# Reading a minibinder interface on ribosome-binding factor A

We begin with a 66-residue minibinder that lays two helices against a largely helical surface of its target, bacterial ribosome-binding factor A.

Target sequence: MQVELKSEQANEMIDRIAKYLVQRKMAAPAIITIESLRPLSRIGSQVLYFLAPFAEIIFNAEEYQKFALLLEDQQNIKNLVNRIDELDVEMYKEERKHKRLLKKRRINKIKKIFKK

Starting binder: SPEEDLAIRTFRNLVKVYQIMVEGEEALDDDEIDEEMLALFKAFGSRAKEVLERLQAMKAVEEANQ

On the binder's first helix, L6, T10, F11, L14, Y18 and M21 cover a mostly nonpolar patch formed by target P29, T33, L37, P39, L40 and F50. Binder N13, K16, V17 and I20 meet the target's C-terminal stretch. The second helix runs from binder M37, beside target K25 and M26, to binder R47, E50 and V51, which gather around target Y49.

Every structure here, and every verdict on binding, is computed rather than measured. Each variant is built from, and compared with, the best design so far, which we call the incumbent.

## 1. Positions 11 and 47

Our first variant changes F to N at position 11 and R to V at position 47, and predicted affinity falls. In the incumbent, F11 rests against target L37 and F50, while R47 hydrogen-bonds to the backbone of target Y49 and lies along Y49, F50 and P53. The variant cannot be placed reliably, so we can only infer that the shorter side chains give up useful contact.

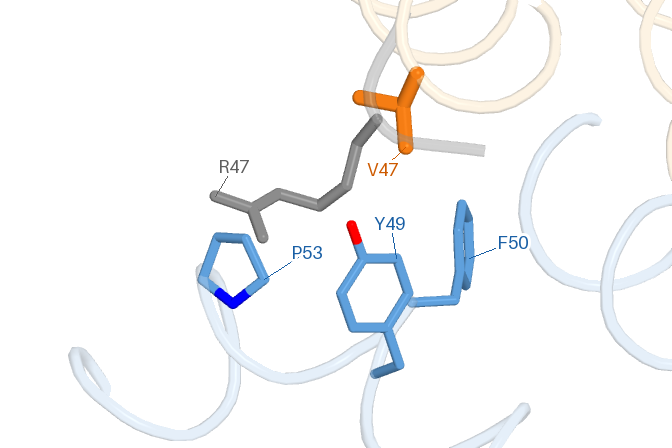
R to V at position 47 near target Y49, F50 and P53, with the old side chain gray, the new one orange and target residues blue. Only one of the repeated predictions is pictured each time, with dashes for its possible hydrogen bonds; the discussion ignores those that don't recur across predictions.

## 2. Positions 13 and 36

With N to W at position 13 and E to Q at position 36, predicted affinity falls. Binder N13 touches target F114, and E36 only grazes target R24. A bulky indole may be hard to fit, or the lost negative charge may matter, but there is no dependable model of the new complex to consult.

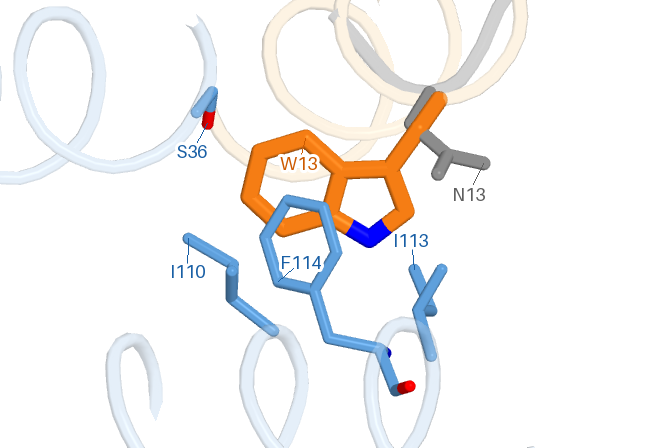
N to W at position 13, overlaid on the incumbent's pose, near target S36, I110, I113 and F114.

## 3. Positions 14 and 47

Next come L to A at position 14 and R to G at position 47. Predicted affinity falls. Binder L14 ordinarily covers target T33 and F50, and R47 holds the Y49 region. The variant's placement is uncertain, but both replacements strip away contact surface, and glycine may also loosen the second helix.

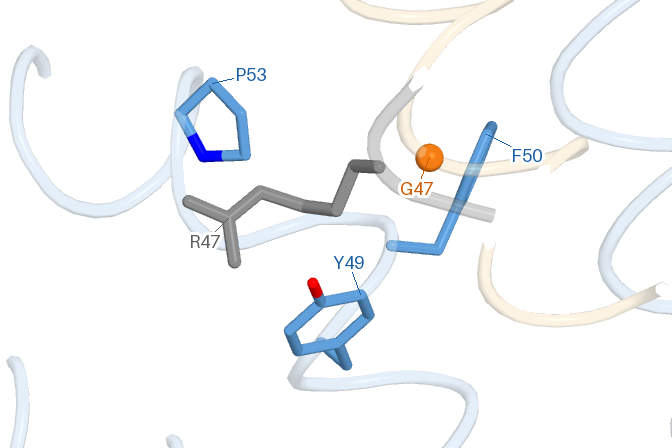
R to G at position 47, with target Y49, F50 and P53.

## 4. Positions 13 and 44

Changing N to R at position 13 and F to Y at position 44 lowers predicted affinity. The original residues meet target F114 and F54, respectively, and the new contacts are unresolved. Arginine might be unwelcome near the target's positively charged tail, and tyrosine might push a hydroxyl into nonpolar surroundings.

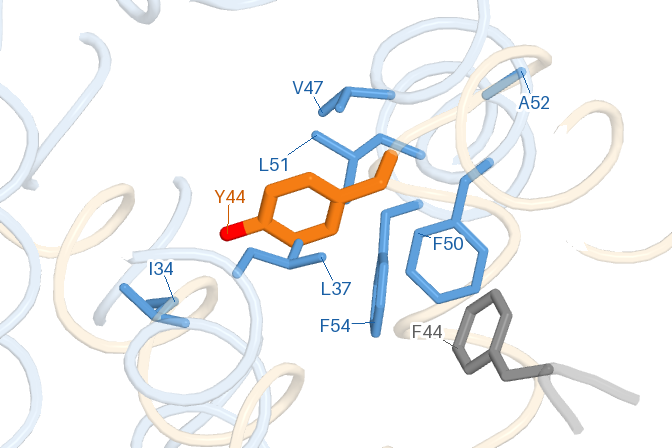
F to Y at position 44, overlaid on the incumbent's pose, among target residues including F50, L51 and F54.

## 5. Positions 13 and 54

Here we have N to M at position 13 and R to Y at position 54, and predicted affinity drops. Binder N13 sits by target F114, while R54 just brushes target Q46 and Y49. No trustworthy pose emerges to explain the loss. Position 13 has now figured in three losing variants, but always with a partner, so we cannot single it out.

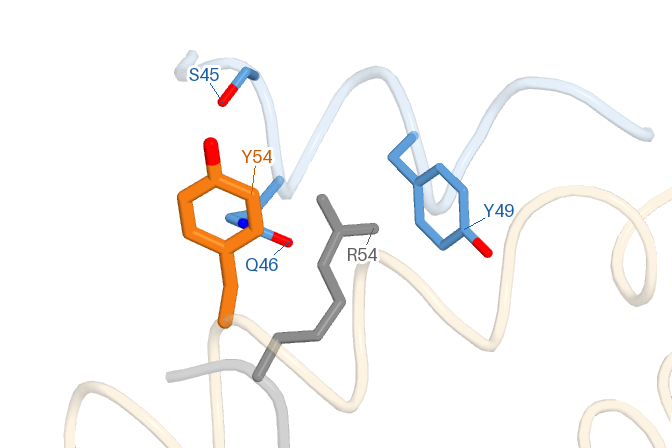
R to Y at position 54, overlaid on the incumbent's pose, beside target S45, Q46 and Y49.

## 6. Positions 6 and 48

This variant pairs L to V at position 6 with A to G at position 48. Predicted affinity falls, leaving the starting design as incumbent. Binder L6 leans on target P39, and A48 lightly touches target F50. We lack a firm pose, but valine and glycine both favor helices less than the residues they replace, which could contribute.

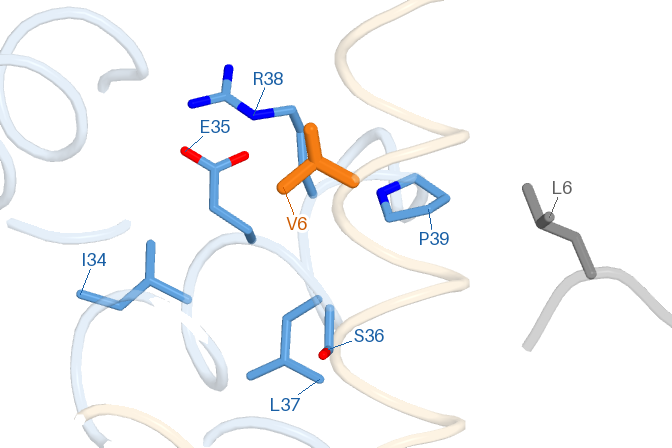
L to V at position 6, overlaid on the incumbent's pose, beside target I34 through P39.

## 7. Position 37

Now take a single replacement, M to R at position 37. Predicted affinity rises sharply. The methionine, on the second helix, lies against target K25 and M26. Arginine keeps the contact with K25, a loop residue, and adds a hydrogen bond to its backbone. Loops often leave carbonyls exposed, so a long hydrogen-bond donor plausibly suits this spot despite the nearby positive charges.

Elsewhere, binder L40 gains target R24, and binder A43 and R47 reach target F54, while the first helix sheds some contact with the target's tail. We carry R37 forward.

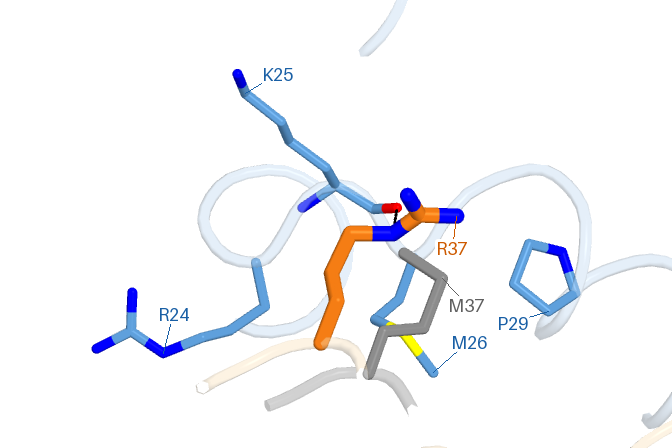
M to R at position 37, with target R24, K25, M26 and P29.

## 8. Positions 4 and 24

With E to L at position 4 and G to D at position 24, predicted affinity rises. Position 4 has no consistent target contact before or after. At the far end of the first helix, D24 forms salt bridges with target R106 and K109, where glycine had no steady partner. Binder N13 and L14 also gain contacts, though R37 lets go of target K25.

Charge pairing is the visible explanation, but leucine could help indirectly, and the two are not separated. Both join the incumbent.

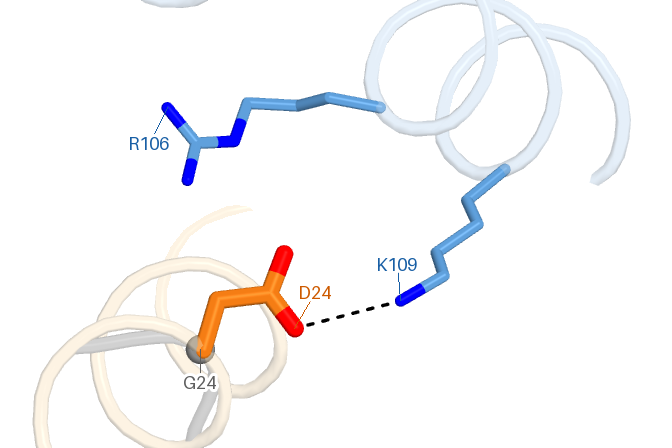
G to D at position 24 near target R106 and K109, with the old binder overlaid on the new pose.

## 9. Positions 41 and 48

Consider F to R at position 41 with A to Y at position 48. Predicted affinity falls steeply. In the incumbent, F41 nestles against target M26 and P29, and A48 against target F50. The variant finds no convincing placement. It may suffer from a charge in a nonpolar patch, a large ring in a small space, or both.

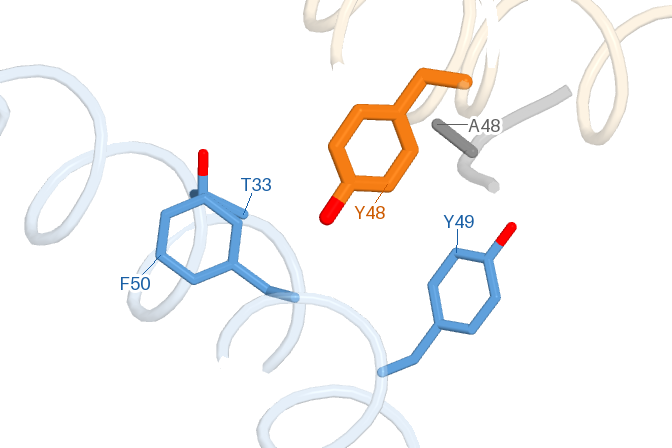
A to Y at position 48, with target T33, Y49 and F50.

## 10. Positions 37 and 40

The replacements are R to E at position 37 and L to I at position 40, and the fall in predicted affinity is large. In this incumbent, R37 hydrogen-bonds to the backbone of target R24. Glutamate touches target K25 but cannot donate that bond. Binder L40 spans target Y20, M26, P53 and I57, whereas isoleucine keeps only M26. Either loss could matter, and a new salt bridge from binder D34 to target K25 evidently does not compensate.

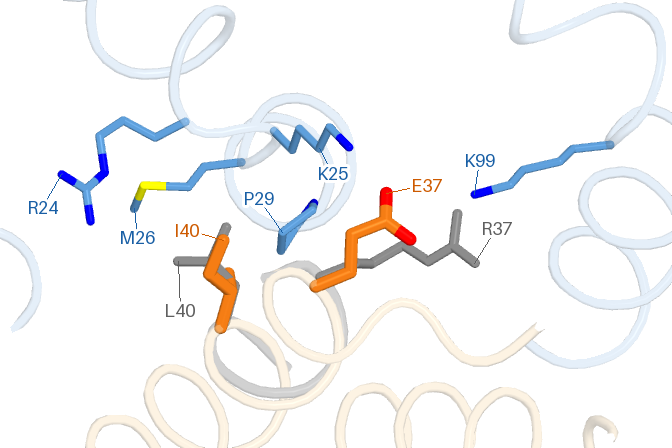
L to I at position 40 and R to E at position 37 near target R24, K25 and M26, with the old binder overlaid on the new pose.

## 11. Position 17

Changing V to I at position 17 leaves predicted affinity about level, so the incumbent stays. Valine contacts target I110, I113 and F114, while isoleucine merely skims target I32. Binder D24 also loses its salt bridge to target R106. That these losses cost so little suggests the target's tail is a secondary part of the interface.

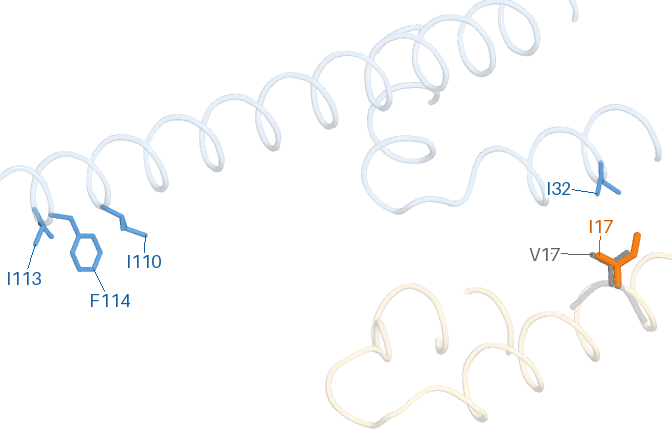
V to I at position 17, with target I32, I110, I113 and F114.

## 12. Position 18

With Y to H at position 18, predicted affinity falls. The incumbent's tyrosine hydrogen-bonds to target T33, whereas histidine settles against target F50 without that bond. Because this replacement comes alone, we can assign the loss to it. A likely reason is that the shorter side chain cannot match the reach of tyrosine's hydroxyl.

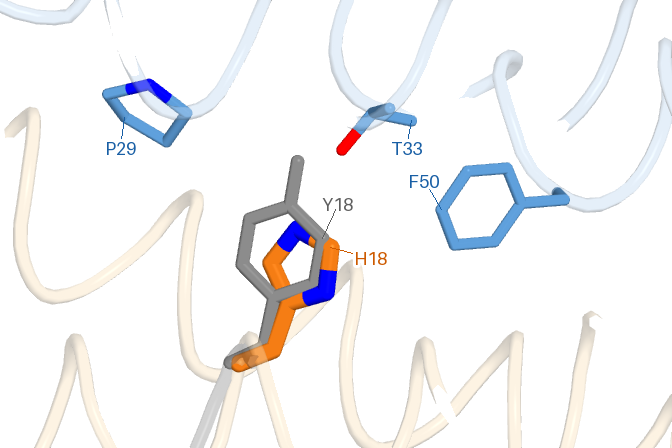
Y to H at position 18, with target P29, T33 and F50.

## 13. Positions 36 and 48

Next are E to Y at position 36 and A to K at position 48. Predicted affinity drops sharply. Binder E36 at this stage has a salt bridge to target R24 and a hydrogen bond to target Y20. Tyrosine cannot preserve the charge pair, and lysine may crowd target F50, where alanine fits. Both ideas are inferences, since the variant's binding geometry is unresolved.

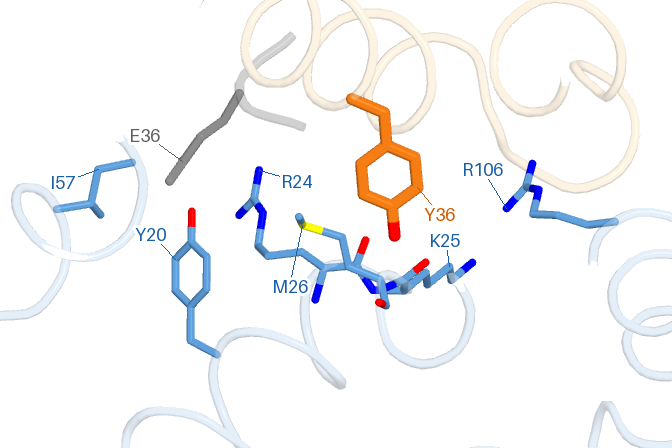
E to Y at position 36, overlaid on the incumbent's pose, near target residues including Y20 and R24.

## 14. Positions 3 and 18

This variant combines E to D at position 3 with Y to I at position 18, and predicted affinity falls. Binder E3 forms a salt bridge with target R42, while the shorter aspartate only grazes target I43. Isoleucine, like histidine before it, trades the hydrogen bond to target T33 for contact with F50. That fits a role for the hydroxyl, although position 3 may share the cost.

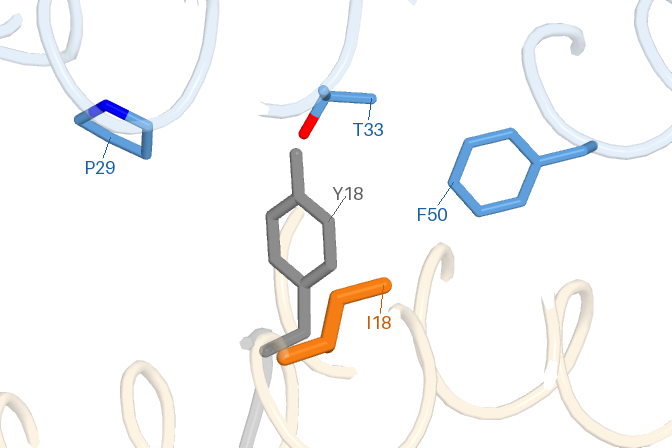
Y to I at position 18, with target P29, T33 and F50.

## 15. Positions 7 and 14

After A to G at position 7 and L to Y at position 14, predicted affinity is essentially unchanged. Tyrosine keeps leucine's contacts with target T33, L37 and F50, adds S36 and F114, and hydrogen-bonds to the T33 backbone. Glycine largely gives up alanine's contact with target L40. The effects may cancel, or both may be small. Neither replacement is kept.

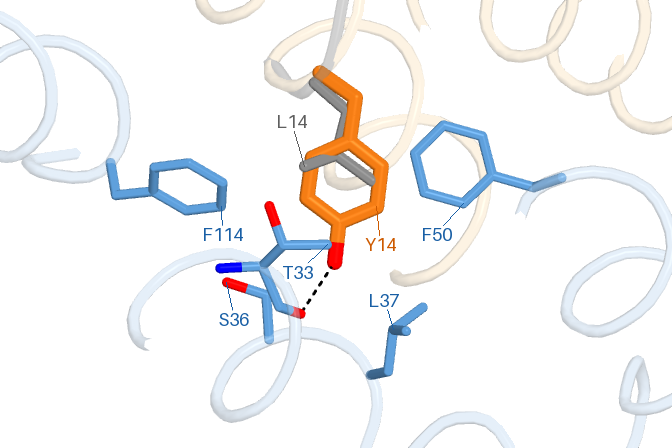
L to Y at position 14, with target T33, S36, L37, F50 and F114.

## 16. Positions 41 and 44

Now we have F to L at position 41 and F to I at position 44. Predicted affinity rises. Leucine retains the contacts with target M26 and P29, and isoleucine keeps target F50 and F54 while releasing L51. On the other helix, binder Y18 gains contact with target P29 and a hydrogen bond to its backbone, L14 trades target F50 for S36, and I20 leaves the target's tail.

Smaller nonpolar side chains may let the helices seat more comfortably, though neither earns the credit alone. Both enter the incumbent.

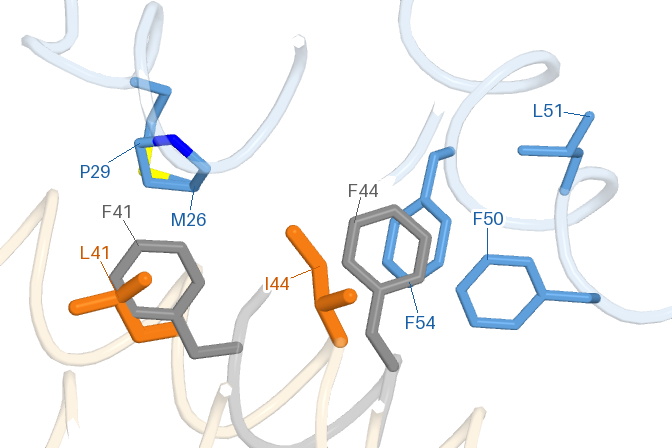
F to I at position 44 and F to L at position 41, with target M26, P29, F50, L51 and F54.

## 17. Positions 10 and 47

With T to S at position 10 and R to Y at position 47, predicted affinity falls a long way. Serine keeps target L40 but loses S36. Tyrosine touches target Y49 and hydrogen-bonds to Q46, yet gives up arginine's bond to the Y49 backbone and its contacts with target F50, P53 and F54. Position 47 looks the likelier cause, though it does not change alone.

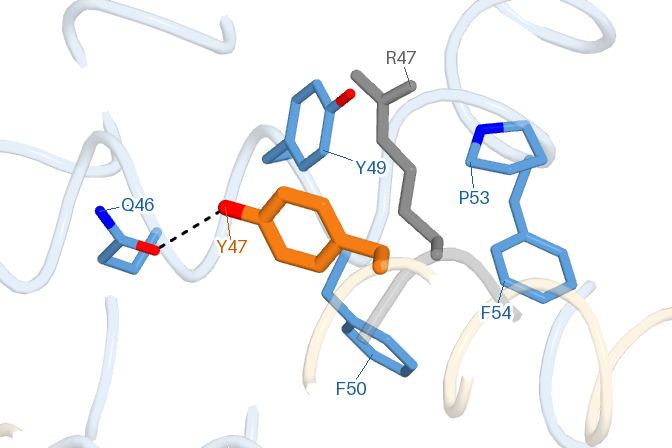
R to Y at position 47, with target Q46, Y49, F50, P53 and F54.

## 18. Positions 7 and 14

Take A to E at position 7 together with L to S at position 14. Predicted affinity falls heavily. Binder A7 lies at the edge of target L40, and L14 rests on target T33 and S36. With no reliable model of the variant, we can only suggest that a charge near leucine, or lost bulk at position 14, weakens this patch.

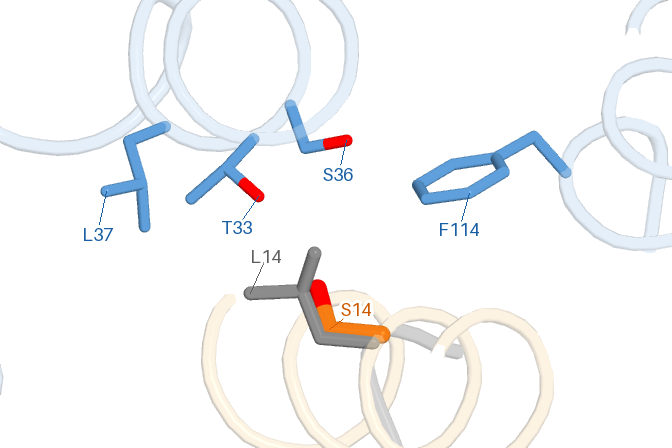
L to S at position 14, overlaid on the incumbent's pose, with target T33, S36, L37 and F114.

## What this target wants from a binder

The best design in the series is variant 16, with predicted affinity far above that of the start. It carries L4, D24, R37, L41 and I44.

Final binder: SPELDLAIRTFRNLVKVYQIMVEDEEALDDDEIDEERLALLKAIGSRAKEVLERLQAMKAVEEANQ

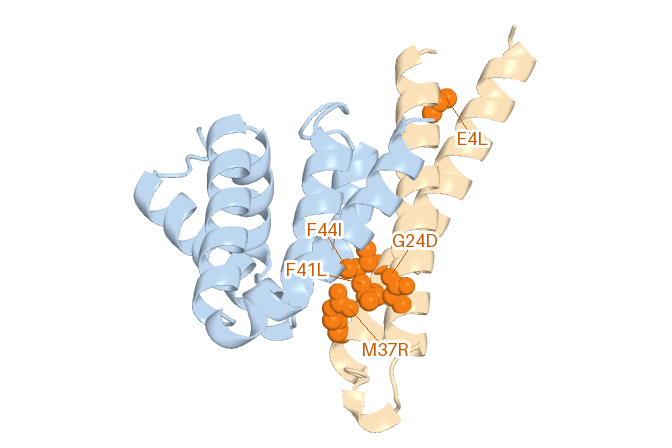
The final complex, with the target pale blue, the binder pale orange and side chains that differ from the start as orange spheres.

The predictions favor a largely nonpolar core. Binder L6, T10, F11 and L14 cover the target from T33 to L40, while binder L40, L41 and I44 meet target M26, P29, F50 and F54. At positions 41 and 44, a medium-sized aliphatic pair is preferred to two phenylalanines.

Around that core, they favor polar side chains with reach. The clearest cases are arginine at 37, bonding to the target backbone around K25, and tyrosine at 18, bonding to target T33 and the P29 backbone. Paired replacements also support arginine at 47 beside target Y49 and glutamate at 36 opposite target R24. Binder D24 is less certain, as its salt bridges are not among the final contacts.

The predictions discourage small residues at 14, a charge at 41, glutamate at 37 combined with isoleucine at 40, and departures from arginine at 47 or alanine at 48. Those warnings all rest on paired replacements, so we should hold each more loosely than the lessons from single ones.